Scientist: The target is small ubiquitin-related modifier from flowering plants: MSGVTSQPPAEEDKKPGDQSGHINLKVKGQDGNEVFFRIKRSTQLKKLMNAYCDRQSVEINSIAFLFDGRRLRGEQTPDELEMEDGDEIDAMLHQTGGSAA

The starting binder is a nanobody: AVQLQASGGGFVQPGGSLRLSCAASGFTVSLRTMGWFRQAPGKEREFVSAIFGGDGITYYADSVKGRFTISRDNSKNTVYLQMNSLRAEDTATYYCARIGGSYGGGYYEPGKYKVWGQGTQVTVSS

The two are predicted to dock like this:
């Protein structure tokens, strides 16, 4: 049980008000670990996924990222998924089948 | 701006029916899990029903299962709650809400929902 639940955002922080172009996203691991990212809404989520996996010292293919119970793909962006500031993403090591509920 | 507008509440006798509507603006309703919650005076807000983004799988609190039906009309960007066989204990303010992205199996928890509509009152009384 790690104490890393309040890590600072991993991404450069541009000024607030950049046409709502940046949002803060929380990635929640199965162990309760939380990592925060601040990214532009136009940025492909693979950047967030790679940064998360680098911090966890795991391979990108070992993590399923879920938003609203649905698997994310790296080429998707917060804009196309209509993500908003404060939205949360689940990170699951070895997809275990519970997220659709 | 993202907004939810719940409507359709009213006064009804036991055994009666009402249909609540939750009109969404600023986002596409079918892309997110949407829920109905209710709160009676002095009580905590409680889960009623949810419809999941994408495939539209539905879930219900045990107390309403078989009597209430959640649905959505994507062309109107609106979620509905059809309430049949209403009982006095269904009296509450009803709220619609949109999930925040992560629910970890907790789609029934109010804290997982980040966007809330104004409530609409349902009163069931003889």
């Amino acid at each position: 049980m790690s104490g890393v639940t309040s890590q600072p955002p991993a991404e450069e922080d541009k000024k607030p008000g950049d046409q709502s172009g940046h949002i803060n996203l929380k990635v929640k691991g199965q162990d309760g670990n939380e990592v925060f990212f601040r990214i532009k809404r136009s940025t492909q989520l693979k950047k967030l996924m790679n940064a998360y996996c680098d911090r966890q010292s795991v391979e990108i293919n070992s993590i399923a990222f879920l938003f609203d119970g649905r698997r994310l793909r790296g080429e998707q962006t917060p804009d196309e998924l209509e993500m908003e500031d404060g939205d949360e993403i689940d990170a699951m090591l070895h997809q275990t089948g519970g997220s659709a509920a | 701006a993202v907004q939810l507008q719940a409507s359709g509440g009213g006064f009804v006798q036991p055994g009666g029916s009402l249909r609540l509507s939750c009109a969404a603006s600023g986002f596409t309703v079918s892309l997110r899990t949407m829920g109905w919650f209710r709160q009676a005076p002095g009580k905590e807000r409680e889960f009623v029903s949810a419809i999941f983004g994408g495939d539209g799988i539905t879930y219900y609190a045990d107390s309403v299962k078989g009597r209430f039906t959640i649905s959505r009309d994507n062309s109107k960007n609106t979620v509905y709650l059809q309430m049949n066989s209403l009982r006095a204990e269904d009296t509450a303010t009803y709220y619609c809400a949109r999930i925040g992205g992560s629910y970890g199996g907790g789609y029934y928890e109010p804290g997982k929902y980040k966007v809330w509509g104004q409530g609409t009152q349902v009163t069931v009384s003889s």

Where do they meet?

Colleague: All structures and binding effects here are computed, not measured. Numbering runs sequentially along each chain. The site is largely acidic. Binder R32 and R98 form salt bridges with target D87 and E84, while the CDR3 backbone hydrogen-bonds to target D68 and E88. Each step modifies the template, the best design so far.

Scientist: Would G100H/K114Y make binding worse or better?

Colleague: Worse, in the prediction. Binder G100 pairs backbones with target E88, which binder K114 only grazes. The variant has no reliable pose, so crowding there is just a possibility.

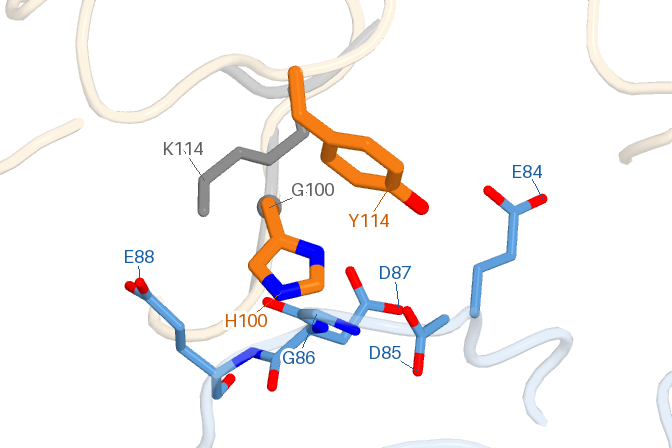
G100H/K114Y overlaid on the template's pose near target E84 to E88, with old side chains gray, new ones orange and target residues blue. Throughout, dashed lines are the polar contacts of just the one model drawn; the discussion ignores those that don't recur across predictions.

Scientist: Would you call G54W/G100H a stronger or weaker binder?

Colleague: Weaker, as modelled, with uncertain placement. Binder G54 lies at the edge of target R70. The recurring histidine is suspect, but tryptophan's bulk could also matter.

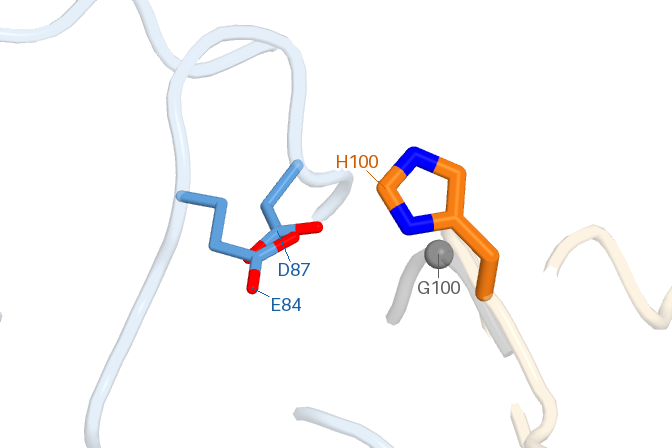
G100H near target E84 and D87.

Scientist: What happens to affinity with T33Q/S102Y?

Colleague: Predicted affinity falls sharply. Binder T33 and S102 hydrogen-bond to target D68 and D90, respectively. Longer side chains may not fit where those short hydroxyls do, though the new contacts are unresolved.

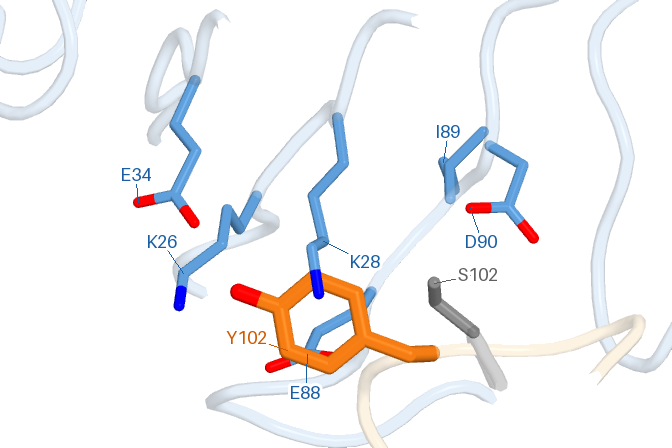
S102Y overlaid on the template's pose near target K28, E88 and D90.

Scientist: Would binding suffer with T33S/S102F?

Colleague: Yes, it is expected to. Serine keeps a hydroxyl for target D68, but phenylalanine has none for target D90. Without a dependable pose, that explanation is tentative.

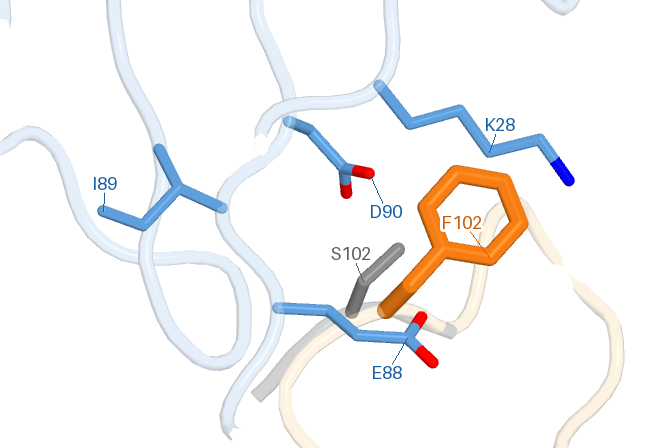
S102F near target E88 and D90.

Scientist: Might R98Y/G101M bind more poorly?

Colleague: Yes, much poorer binding is expected, and no clear pose emerges. Tyrosine removes the charge paired with target E84, and methionine may disturb binder G101's backbone bond to target D68.

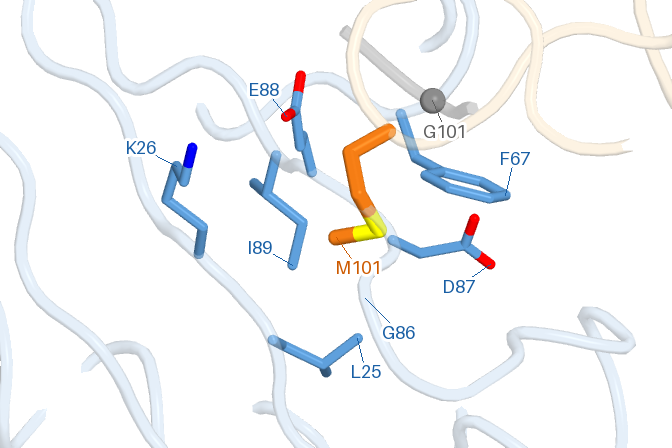
G101M overlaid on the template's pose near target F67 and I89.

Scientist: Would F27Y/S102A make the binder worse or better?

Colleague: Worse, by prediction. Binder F27 only brushes target E82, while alanine lacks the hydroxyl that bonds to target D90. That loss is a plausible cause, but the variant's geometry is uncertain.

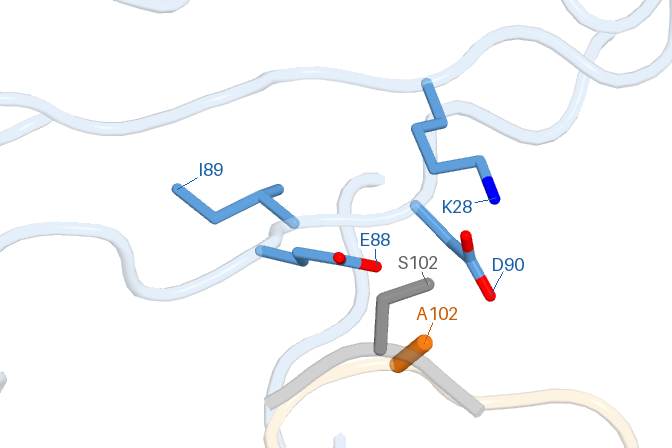
S102A near target E88 and D90.

Scientist: Is F27N/Y103V stronger or weaker?

Colleague: Weaker, as computed, with no settled pose. Binder Y103 rests against target D68 and G69, and short, branched valine may cover them poorly. The asparagine could contribute too.

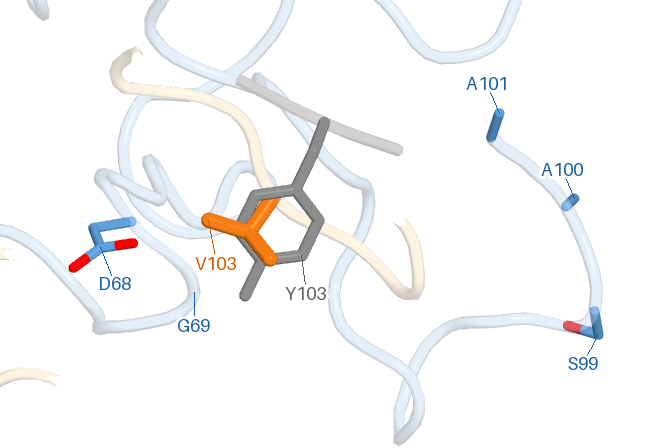
Y103V near target D68 and G69.

Scientist: How does affinity respond to G54L/S102E?

Colleague: Modelled affinity falls. Leucine adds bulk near target R70, and glutamate brings negative charge toward target E88 and D90. Repulsion is plausible, though no trustworthy structure shows it.

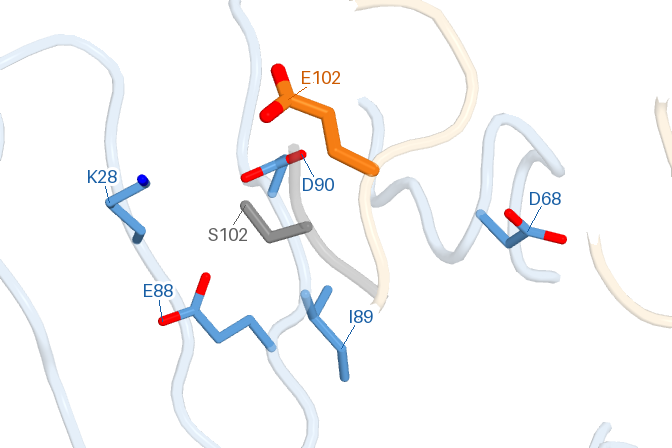
S102E near target D68, E88 and D90.

Scientist: Would G53S/G104L hurt binding?

Colleague: No, predicted binding improves greatly, and this becomes the template. Both glycines hardly touched the target. Now binder S53 hydrogen-bonds to target D68, while binder L104 lies against target K28, Q30, D90 and M92 and bonds to D90 through its backbone. Binder Y103 also gains a hydrogen bond to target D68, though binder T28 loses its backbone bond to target E82. Both replacements seem to use vacant surface, so neither gets sole credit.

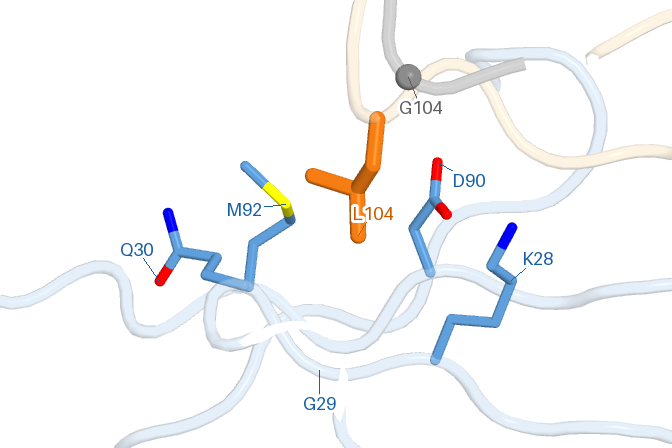
G104L near target K28, Q30, D90 and M92.

Scientist: Might G100N/L104I bind more poorly?

Colleague: No, similar binding is expected, so the template stays. Binder N100 keeps the backbone pairing with target E88 and adds a hydrogen bond and packing there. Binder I104 loses contact with target Q30 and the backbone bond to target D90. Gains and losses may cancel.

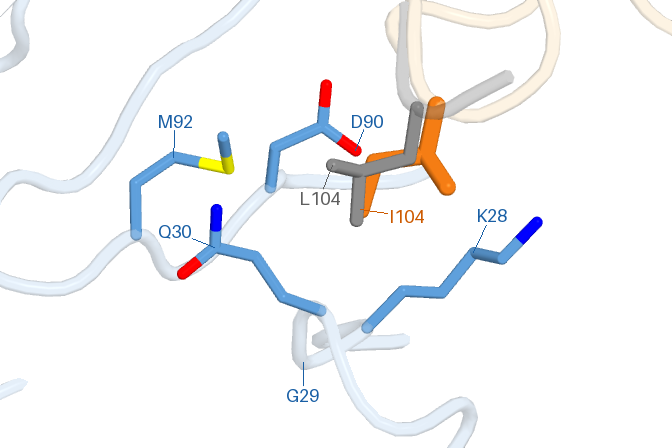
L104I near target K28, Q30, D90 and M92.

Scientist: Would G54A/Y103L make binding worse or better?

Colleague: Better, in the prediction, and both replacements join the template. Binder A54 sets its methyl against target R70, where glycine had no stable contact. Binder L103 gives up tyrosine's hydrogen bonds to target D68 and its contact with target G69, but still rests on D68 and keeps the backbone bond to target D90. Binder T28 and R32 regain bonds to target E82, while binder L104 loses some packing. The interface may simply settle better overall.

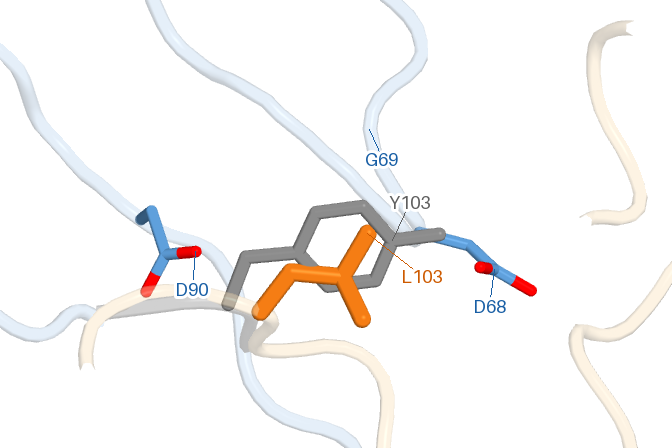
Y103L near target D68, G69 and D90.

Scientist: Would you call G100Y/S102I stronger or weaker?

Colleague: Much weaker, as modelled, with no credible placement. Both original residues sit against target E88. Larger ones may crowd it, and isoleucine cannot supply serine's bond to target D90.

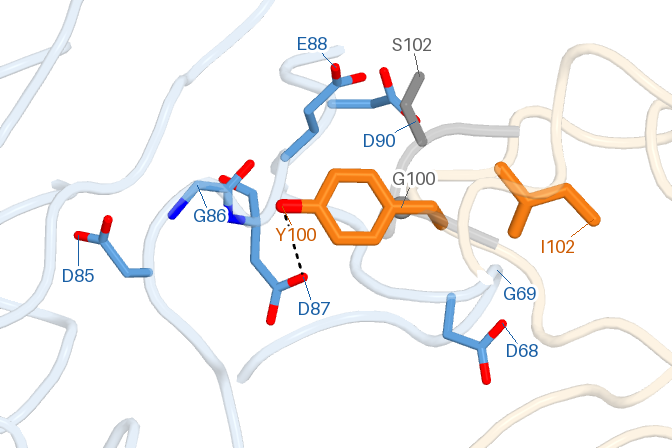
G100Y/S102I near target D87, E88 and D90.

Scientist: What does I57S/G111E do to affinity?

Colleague: Predicted affinity holds steady. Neither position makes lasting target contact before or after, which probably explains it. The template is unchanged.

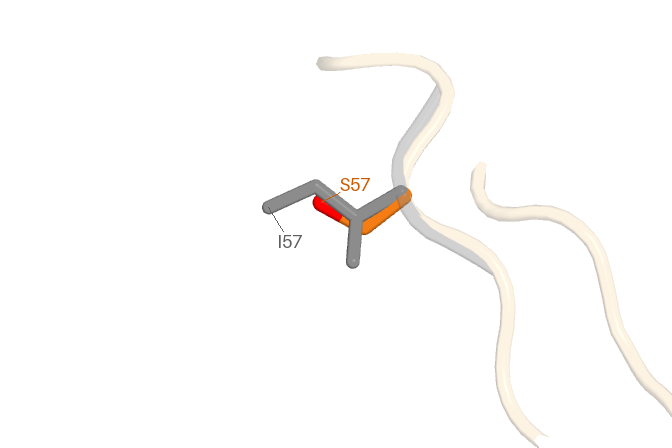
I57S, with the old binder overlaid on the new pose and no target residue close enough to draw.

Scientist: Would binding suffer with I99R/S102K?

Colleague: Yes, severely, by prediction. Binder I99 leans on target D68, and binder S102 on target E88. Positive charges might seem suited to these acids, but no reliable pose results; perhaps the side chains are too long.

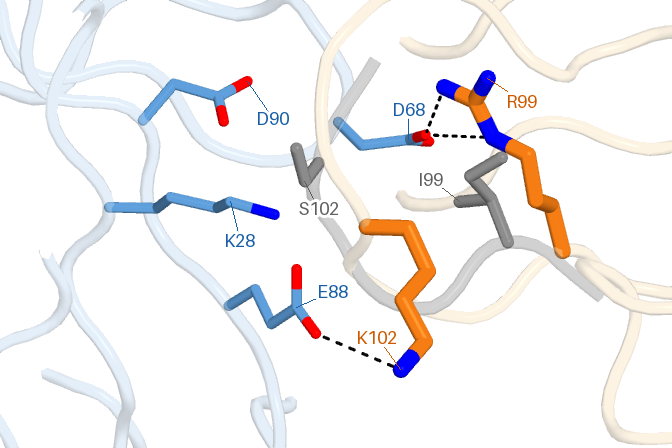
I99R/S102K near target K28, D68, E88 and D90.

Scientist: Might R98E/S102R bind more poorly?

Colleague: Yes, far poorer binding is expected. Glutamate reverses the charge facing target E84, and arginine replaces the compact serine beside target D90. Repulsion and crowding are both possible, with the new contacts unknown.

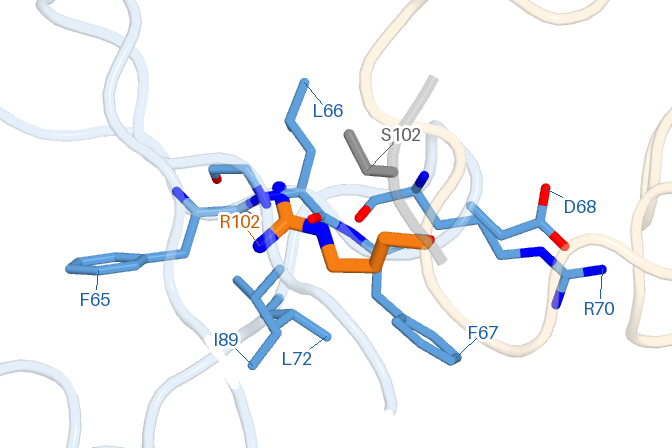
S102R overlaid on the template's pose near target F67, D68 and D90.

Scientist: Would F27V/S30R leave binding worse or better?

Colleague: Worse, as computed. These positions only skim target E82 and R70, so their own contacts explain little. The effect may be indirect: binder R98 loses its salt bridge to target E84, and binder L104 its backbone bond to target D90.

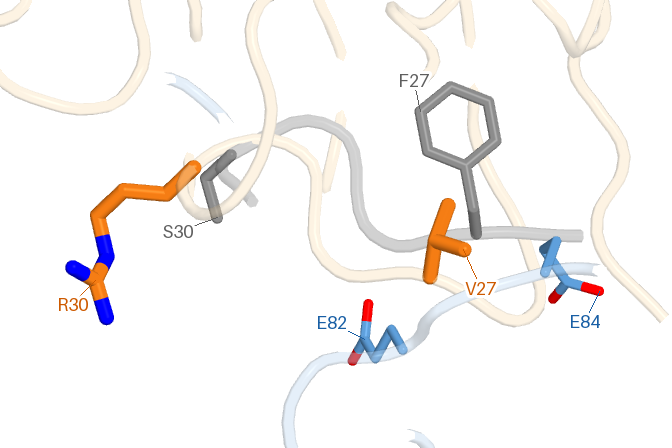
F27V/S30R with target E82 and E84.

Scientist: Is S53G/R98T stronger or weaker?

Colleague: Much weaker, in the model. Binder S53's hydrogen bonds to target D68 and R70 vanish, as does binder R98's bridge to target E84. The binder shifts, and its R32 leaves target F67. Either or both of the replaced residues may anchor the pose.

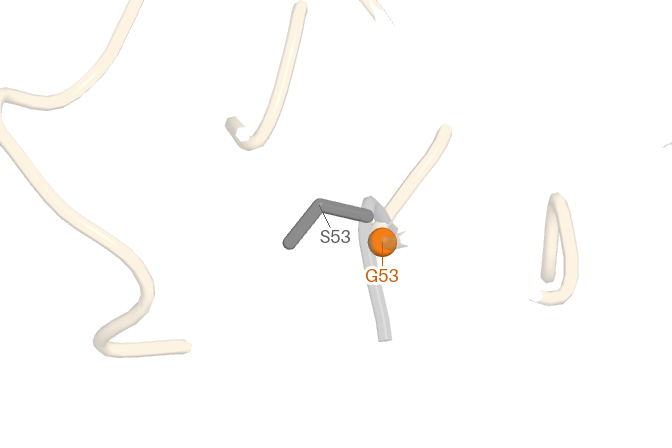
S53G, with the old binder overlaid on the new pose and no target residue within drawing range.

Scientist: What happens to affinity with F27R/R98H?

Colleague: Computed affinity falls. Binder R27 takes over the salt bridge to target E84, while binder H98 makes no stable contact. Binder K114 switches from target E88 to D87, and binder I99 leaves target D68. Reaching the same acid from another loop apparently does not compensate.

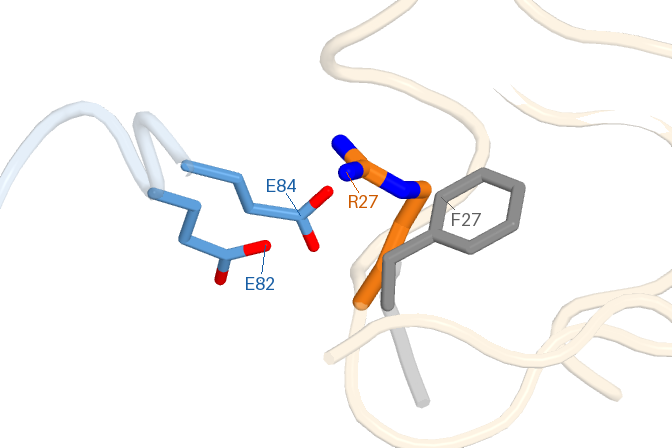
F27R near target E82 and E84.

Scientist: Which design is best overall?

Colleague: The one carrying G53S/G54A/Y103L/G104L: AVQLQASGGGFVQPGGSLRLSCAASGFTVSLRTMGWFRQAPGKEREFVSAIFSADGITYYADSVKGRFTISRDNSKNTVYLQMNSLRAEDTATYYCARIGGSLLGGYYEPGKYKVWGQGTQVTVSS

It is predicted to bind far better than the start, with moderate confidence in its interface.

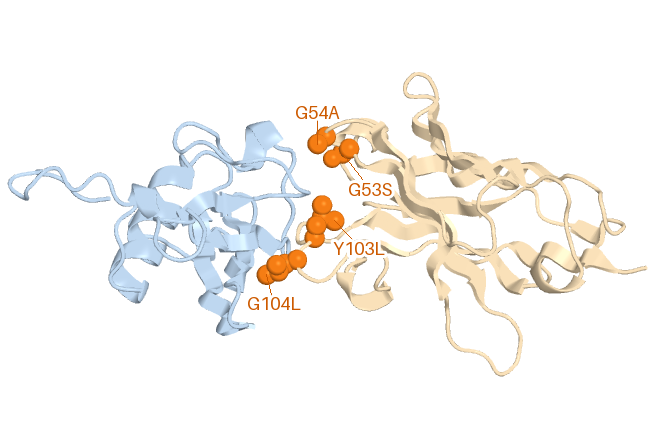
The final complex, with the target pale blue, the binder pale orange and side chains differing from the start as orange spheres.

Scientist: What does this target want from a binder?

Colleague: The predictions favor well-placed partners for its acids: binder R32, R98 and K114 opposite target D87, E84 and E88, respectively. They also favor short hydroxyl side chains, with binder T28 at target E82, binder T33 and S53 at target D68, and binder S102 at target D90. Binder G100 and G101 supply backbone pairing. Around these, modest nonpolar groups fit: binder A54 on target R70, binder I99 and L103 on target D68, and binder L104 on target Q30 and M92.

They disfavor replacing binder R98 or S102, or putting a ring at binder position 100, although asparagine appears tolerated there. Because the replacements come in pairs, these preferences for single positions remain inferences.